# A helical minibinder against PaaJ

The starting design was a 77-residue minibinder that laid two helices, joined by a short loop, across a loop-rich surface of its target, phenylacetate-CoA oxygenase subunit PaaJ.

Target sequence: MVNARAVAETVTDPELPMLTLAELGVLRDVTERAGRVEVTITPTYTGCPALDAMRDDLRSRLAEAGYADVSVRTVLDPPWTSDWISESGRGKLAAAGVAPPGPVPHRPSGPIPLTLGPTRRVRCPRCGSADTVELSRFGATACKSLRRCEACREPFEHFKEI

Starting binder: NKKERREKRILYILYRLLRLFKIFNNSGNDKTFRDFAKRIMKQFLYFMNYLYSESIIIEIEKIFKEFIKIYKKRKNQ

Predicted structure:
Amino acid sequence: MVNARAVAETVTDPELPMLTLAELGVLRDVTERAGRVEVTITPTYTGCPALDAMRDDLRSRLAEAGYADVSVRTVLDPPWTSDWISESGRGKLAAAGVAPPGPVPHRPSGPIPLTLGPTRRVRCPRCGSADTVELSRFGATACKSLRRCEACREPFEHFKEI
Amino acid sequence: NKKERREKRILYILYRLLRLFKIFNNSGNDKTFRDFAKRIMKQFLYFMNYLYSESIIIEIEKIFKEFIKIYKKRKNQ
Repeated sequence: MVNARAVAETVTDPELPMLTLAELGVLRDVTERAGRVEVTITPTYTGCPALDAMRDDLRSRLAEAGYADVSVRTVLDPPWTSDWISESGRGKLAAAGVAPPGPVPHRPSGPIPLTLGPTRRVRCPRCGSADTVELSRFGATACKSLRRCEACREPFEHFKEI
Repeated sequence: NKKERREKRILYILYRLLRLFKIFNNSGNDKTFRDFAKRIMKQFLYFMNYLYSESIIIEIEKIFKEFIKIYKKRKNQ
């Protein structure tokens, strides 16, 4: 059984080819009506140069599966958040040496406290040590930072909470 | 125009990838280096399909030449 949703769920992110668009939370919806398929995506950041390629890959993969009438819609509201990355996606990031994001901090309702809770530690995806330091606020893209593990001495990227 | 803005964003990303590659070459073990090099190569191959401006292609070819130089030097020890 191969339906349009199942086909769309096989498409990967060109910048993170170990993850599907579904695992990354970029694939928002797939509807199928009377032979027409509409796919809705939300890119991880504004101006992503891979967006056209993701749209083309979705159209091509669905066409190969027999869906002749495909529309891909890009939606920016609500904006993408790292909370949308699936548990499977988080595991694949870590396996590829990219520390996955923790939960996105929520702004509490009511008065803002003068102090916030403890800073979340970023664990090394190679050895699991919490003893890691930031080398740069930016990795390859603004969505990532560059860190180093002080226990195993390896550099790695961390996917930021967004 | 829209195509030119996209090509400049690609150039920026590839430049940053080269900078990270130098860091991973200097301080990563062989597995970390290989994993990152494969990721960069996939991204170079991917983005080359979306470049049309001659001036941008020339700049990206310079970045790619530097990537290859570093990669070959490491492989030769």

All structures and binding outcomes described here were computed, not measured.

Along binder helix 1, R6 formed a salt bridge with target D52, I10 and I13 rested on target P49, L17 and L20 covered target A140, and F24 met target L146, P155 and F156. Binder N29, in the loop, and T32, early in helix 2, hydrogen-bonded to target E154. Helix 2 then ran back past target E15 to set Y46 and Y50 against target A53.

Each trial made substitutions in the baseline, the best binder up to that point.

## The helix faces and the connecting loop

With I13F/L20R/F24Y, in trial 1, the predicted complex seemed far more loosely bound. Binder L20 and F24 had shared a largely nonpolar patch around target L146, where a charge and a hydroxyl may have been costly to bury. The variant had no reliable placement, however, so its new contacts were unknown.

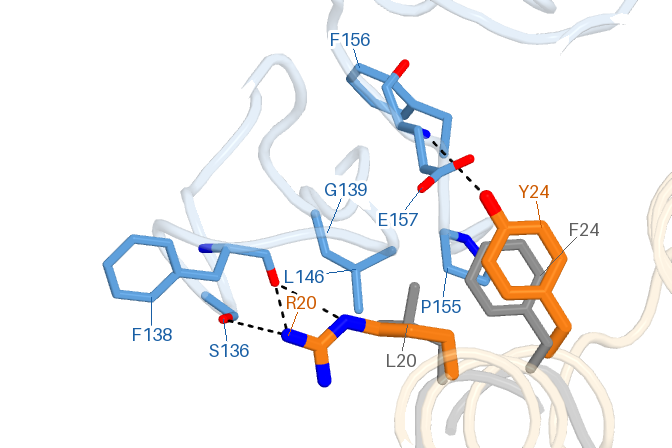
L20R and F24Y near target G139, L146, P155 and E157, with old side chains in gray, new ones in orange and target residues in blue. Here and below, any dashes link polar atoms that lie close in one sampled model; the description keeps to bonds found in a majority of the models.

In trial 2, N29Y/D35W/Y50N was predicted to impair binding greatly. The substitutions removed binder N29's side-chain hydrogen bond to target E154, D35's salt bridge with target R126, and the ring lying on target A53. Any of these losses could have mattered, and no dependable pose emerged to distinguish them.

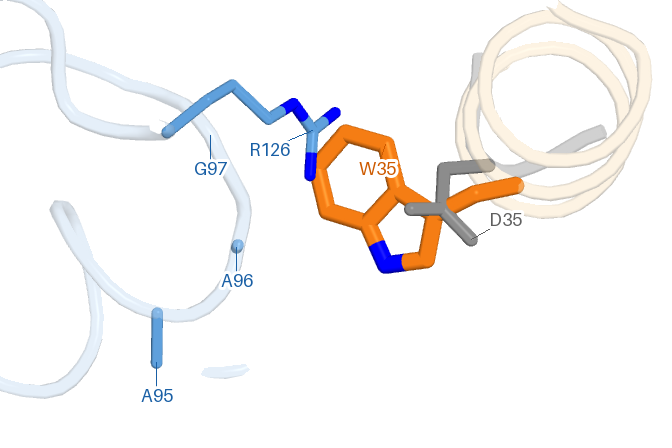
D35W, overlaid on the earlier pose, near target A96 and R126.

If N29I/R39F/Q43Y were made, as in trial 3, binding would be expected to suffer severely. The original side chains had all made polar contacts, with target E154, E157 and the backbone of E15 respectively. More hydrophobic replacements may have left those partners unsatisfied, although the variant could not be positioned with confidence.

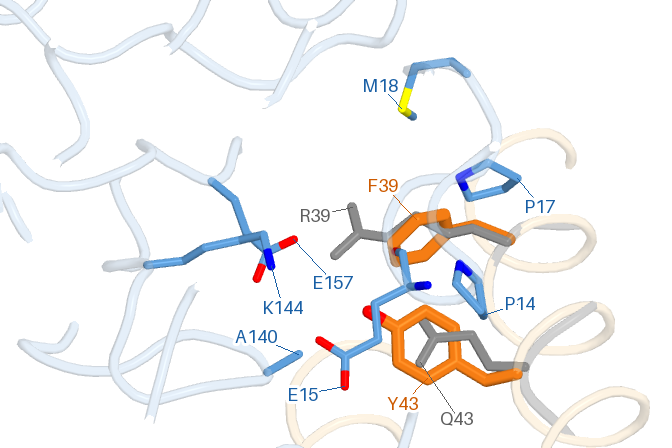
R39F and Q43Y, overlaid on the earlier pose, near target E15, M18, K144 and E157.

Trial 4 modeled R6G/F24Q/K42F, which appeared to weaken binding sharply and left the pose uncertain. Glycine could not keep binder R6's salt bridge to target D52, and it also tends to destabilize helices. Glutamine was plausibly a poor substitute for the binder's F24 ring against target L146, P155 and F156.

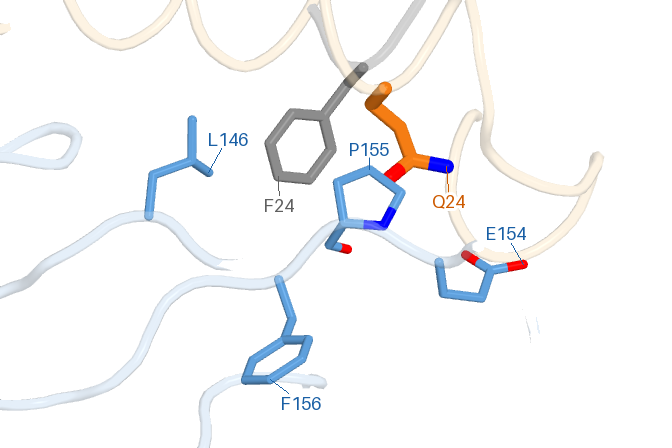
F24Q beside target L146, P155 and F156.

With S27K/Y46K/Y50K, in trial 5, the modeled complex seemed much less tightly bound. Binder S27 had only grazed the target, whereas the tyrosines had covered target A53, with Y46 also reaching target P14. Trading rings for flexible, charged chains may have cost that packing, but no trustworthy arrangement was found.

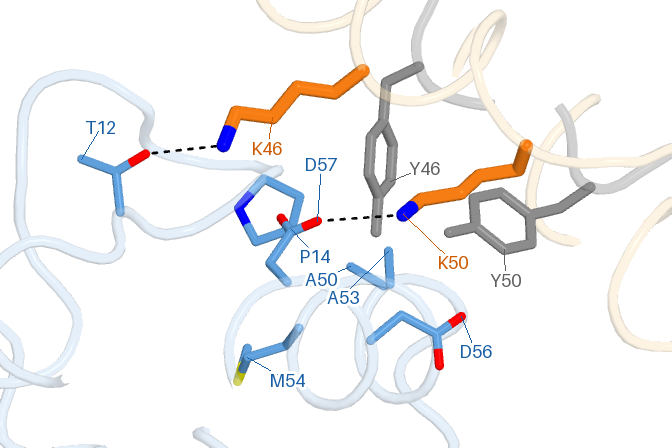
Y46K and Y50K near target P14, A53 and D57.

In trial 6, T32A/F36L/Y46F probably impaired binding badly, judging by the prediction, which gave no settled pose. Alanine removed the binder hydroxyl that had bonded to target E154. The other substitutions looked milder, since binder F36 had only brushed target E157 and position 46 kept its ring, but their effects could not be separated.

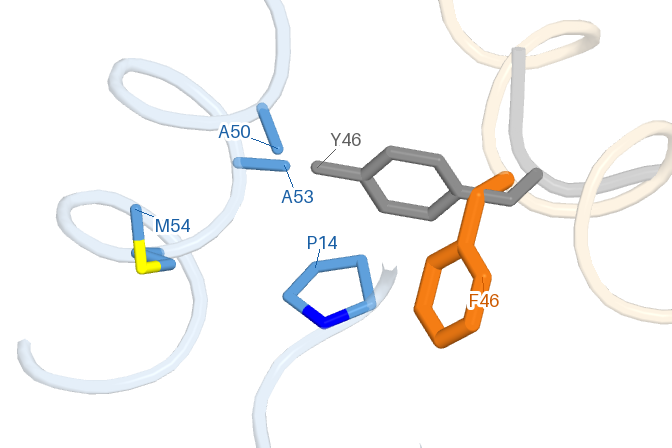
Y46F, overlaid on the earlier pose, near target P14, A50 and A53.

Had R6Y/R9L/I13V been made, according to the prediction for trial 7, binding would have been heavily compromised. These binder positions had lined the target loop carrying G47 and P49. Losing the salt bridge to target D52, as in trial 4, was one possible cause, though the variant's own contacts were too uncertain to read. The starting design remained the baseline.

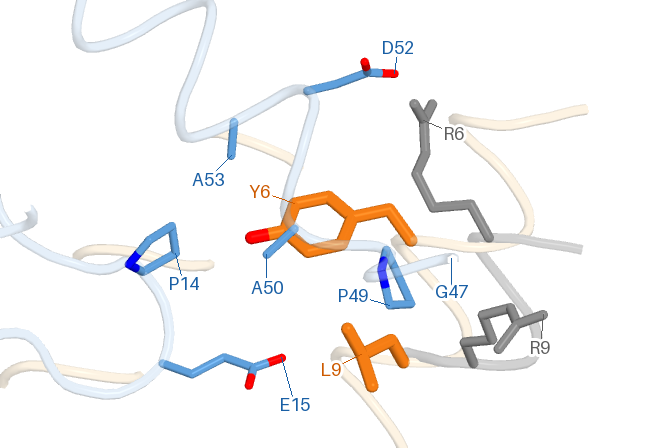
R6Y and R9L near target G47, P49 and D52.

## The helices opposite target E15 and M18

Trial 8 modeled R39Q alone, and it appeared to enhance binding. Binder R39 had formed a salt bridge with target E157 but also sat near the positive charge of target K144. The neutral glutamine instead lay against target M18 and hydrogen-bonded to the backbone of target A96. Binder Q43 gained contact with target P17 while losing its bond to the target E15 backbone, and binder L20 lost its packing on target L146.

Relief of charge repulsion, along with the new contacts, plausibly outweighed the lost salt bridge. R39Q was carried forward.

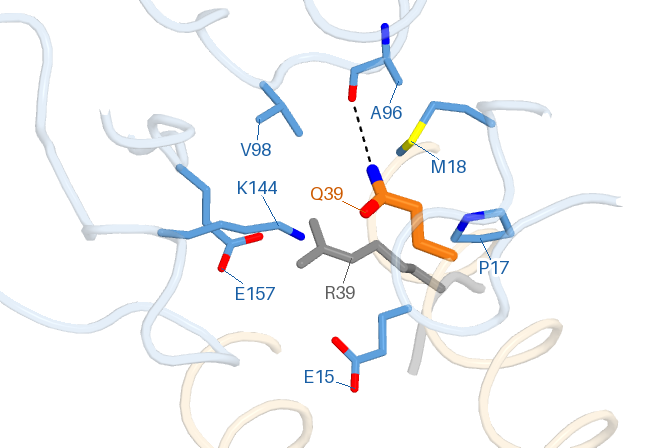
R39Q among target M18, A96, K144 and E157.

With I13L/S27L/F47Y, in trial 9, the predicted complex seemed more tightly bound. Binder L27 reached target R148 and P155, offering nonpolar surface where serine had scarcely made contact. Binder Y47 stayed on target A50, exchanged target P14 for P49, and added hydrogen bonds to target E15 and the A50 backbone. Binder residue 13 shifted from target P49 to E15, and binder I23 picked up target L146.

Both ends of the interface gained contacts, so no single substitution could claim the credit. All three entered the baseline.

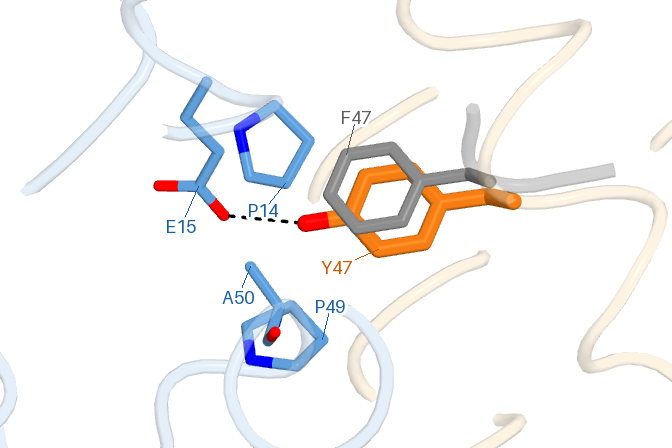
F47Y among target P14, E15, P49 and A50.

## The binder loop and its flanks, around target E154

In trial 10, R9F/N29S/T32V was predicted to make little difference to binding. Binder S29 preserved the hydrogen bonding to target E154, while V32 replaced threonine's hydrogen bond with packing against target R126 and E154. Binder F9 settled on target P49 as I10 lost it, and Y46 and Y47 lost bonds to the target backbone. Gains and losses may have canceled, and the baseline was kept.

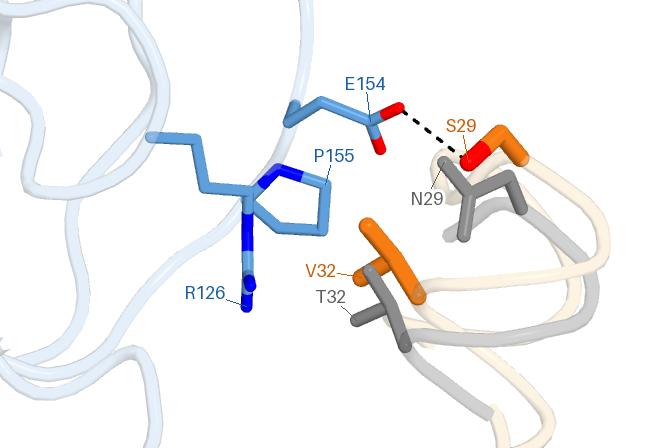
T32V and N29S beside target R126, E154 and P155.

If R19F/L20V/F36K were made, as in trial 11, binding would be expected to fall steeply. Binder R19 had lacked a steady partner, L20 had spanned target G139, A140, L146 and E157, and F36 had made only glancing contact. Lysine at position 36 might have disturbed packing between the binder's helices, but without a credible pose the cause remained open.

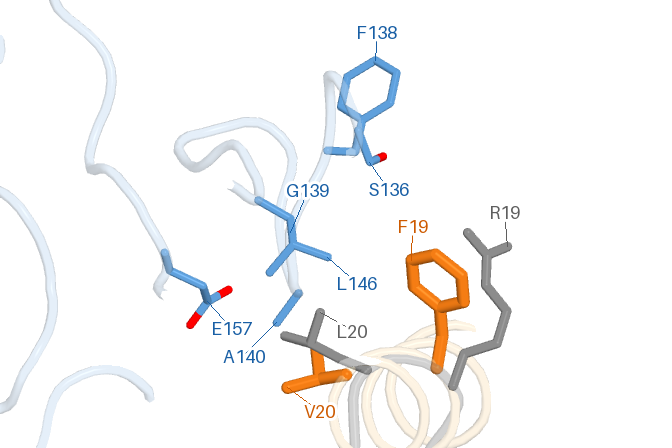
L20V and R19F, overlaid on the earlier pose, near target F138, G139, A140 and L146.

Trial 12 modeled T32V by itself, and it appeared to impair binding greatly, with no reliable placement. Valine resembles threonine in shape but lacks the hydroxyl that had bonded to target E154. Because the same substitution had been tolerated in trial 10, that loss could not be the whole explanation. Its effect apparently depended on the accompanying substitutions, perhaps the nearby N29S.

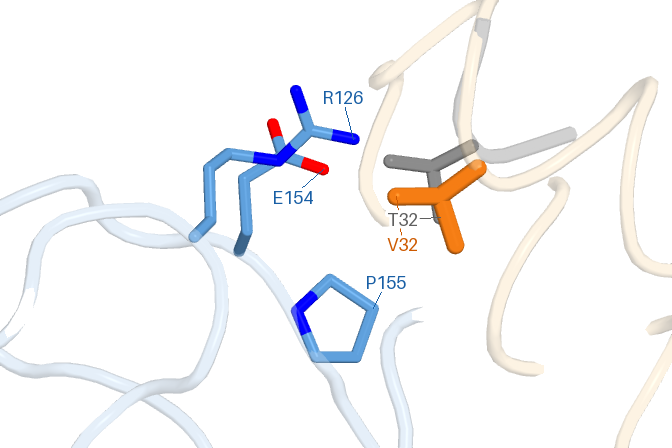
T32V, overlaid on the earlier pose, beside target R126 and E154.

With L27I/G28K/K42Y, in trial 13, the computed complex seemed far looser, and its geometry was unresolved. Isoleucine branches closer to the backbone than leucine and may have fitted target R148 and P155 less well. Binder G28 and K42 had hardly engaged the target, though glycine may have helped the binder's loop to turn.

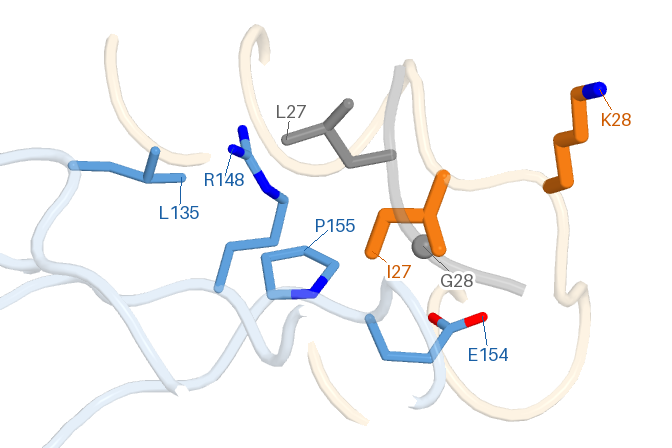
L27I and G28K near target R148, E154 and P155.

In trial 14, L20V/N29S/T32V was predicted to improve binding. The smaller binder V20 kept only target G139 among leucine's partners, while binder R16 gained packing on target A140. Binder S29 again bonded to target E154, and V32 again lay against target R126 and E154.

This variant differed from that of trial 10 in both carrying V20 and retaining R9, so the gain could not be assigned to L20V alone, and the contacts did not fully explain it. Still, V20 was evidently acceptable here despite trial 11, and V32 had now been tolerated twice alongside S29. All three substitutions were carried forward.

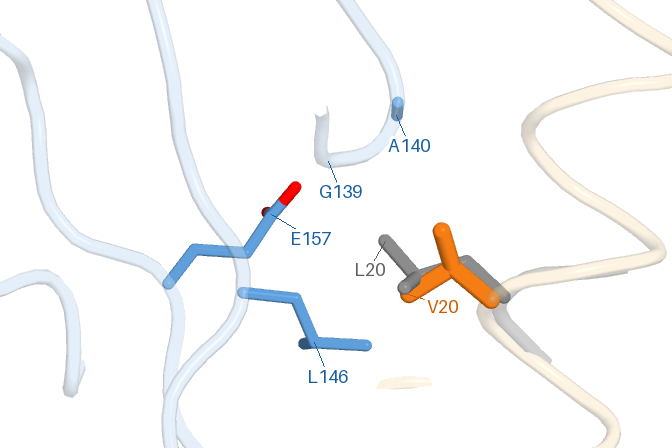
L20V near target G139, A140, L146 and E157.

## The helices over target A140 and A53

Had L13E/R19P/F24L been made, the prediction for trial 15 suggested, binding would have been severely compromised. Binder L13 had touched target E15 and A140, but glutamate lay on target P49 instead, possibly repelled by the acidic E15. Proline removed the bond that binder R19 made to the target F138 backbone in this baseline, and probably strained helix 1. Binder L24 fell short of target F156, and R16 lost its hold on target A140. New contacts elsewhere apparently did not compensate.

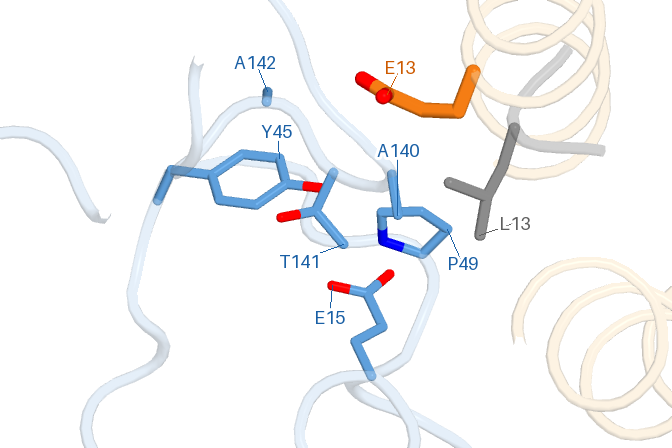
L13E near target E15, P49 and A140.

Trial 16 modeled Y50K, which appeared to leave binding essentially unaffected and was not retained. Lysine only skimmed target A53 and D57. Binder Y47 lost contacts with target E15, P49 and A50, while Y46 gained target D57 and Q39 bonded to the target A96 backbone. The ring at position 50 thus seemed dispensable, pointing toward S27K or Y46K as the trouble in trial 5, although that baseline had differed.

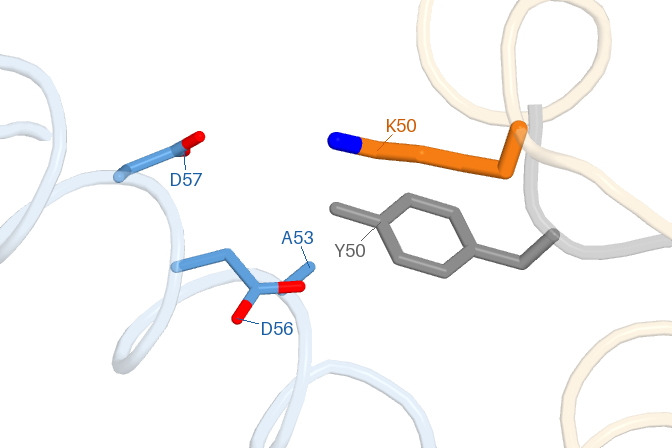
Y50K beside target A53, D56 and D57.

With N1G/L11I/R19F, in trial 17, the predicted complex seemed about as tightly bound as before. None of the new residues held a steady target contact. Binder R19's bond to the target F138 backbone disappeared, but R16 switched its backbone partners from target A140 to F138 and G139, perhaps filling the gap. The baseline did not change.

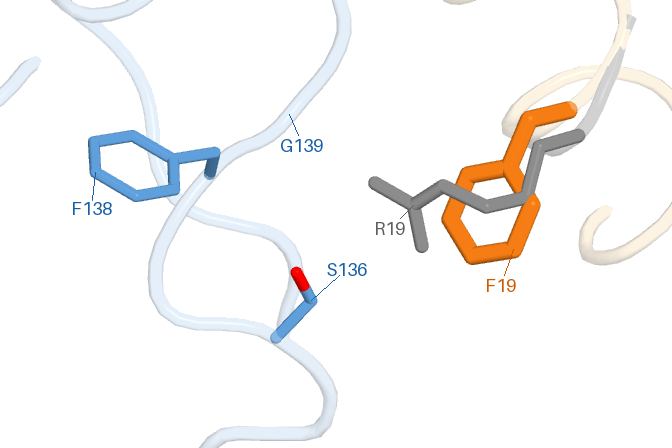
R19F near target S136, F138 and G139.

In trial 18, I10V/L27M/Y47T was predicted to impair binding. Binder V10 still touched target P49, and M27 kept target P155 while exchanging target R148 for L135. The short T47, however, lost the tyrosine's packing on target P49 and A50 and its bond to target E15. That was the likeliest cause, though it was not tested alone, and the variant was set aside.

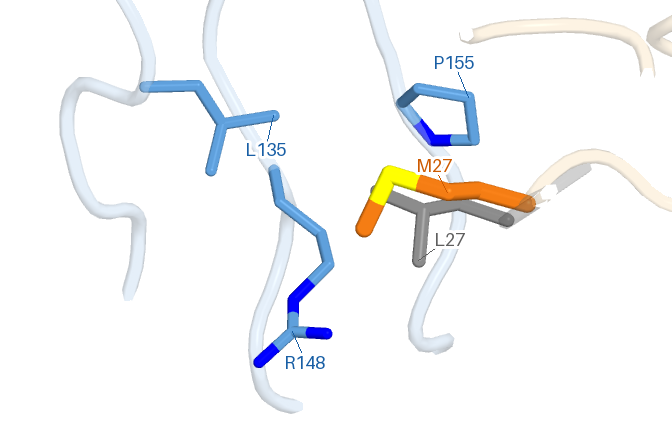
L27M near target L135, R148 and P155.

## The interface as a whole

The best design came from trial 14. It carried I13L/L20V/S27L/N29S/T32V/R39Q/F47Y and had a confidently modeled interface, with far better predicted binding than the starting design.

Final binder: NKKERREKRILYLLYRLLRVFKIFNNLGSDKVFRDFAKQIMKQFLYYMNYLYSESIIIEIEKIFKEFIKIYKKRKNQ

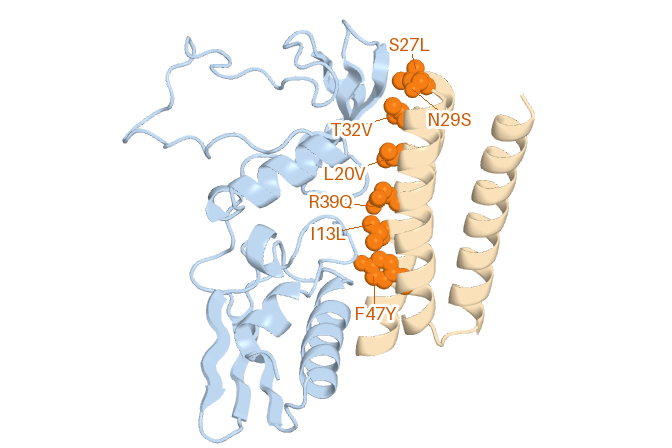
The final complex, with the target in pale blue, the binder in pale orange and side chains that differ from the start as orange spheres.

Along binder helix 1, the predictions favored a nonpolar face: I10 on target P49, leucines at 13 and 17 on target A140, a compact valine at 20 on target G139, and I23, F24 and L27 over the patch around target L146 and P155. Binder R6 and R16 added polar contacts to target D52 and the A140 backbone. At the binder loop, a small hydrogen-bonding serine at 29 suited target E154, in combination with valine at 32.

On binder helix 2, the predictions favored neutral glutamine over arginine at 39, the only gain traced to a single substitution. The best design placed tyrosines at 46 and 47, combining packing around target P14, P49, A50 and A53 with hydrogen bonds to target D57 and E15. Binder positions 19 and 50 were more forgiving, accepting phenylalanine and lysine respectively.

The clearest thing to avoid in the binder was T32V on its own. With less certainty, because the substitutions came in groups, the predictions also disfavored charges at 13 or 20, proline within helix 1, and the loss of R6, F24 or the aromatic rings at 46 and 47.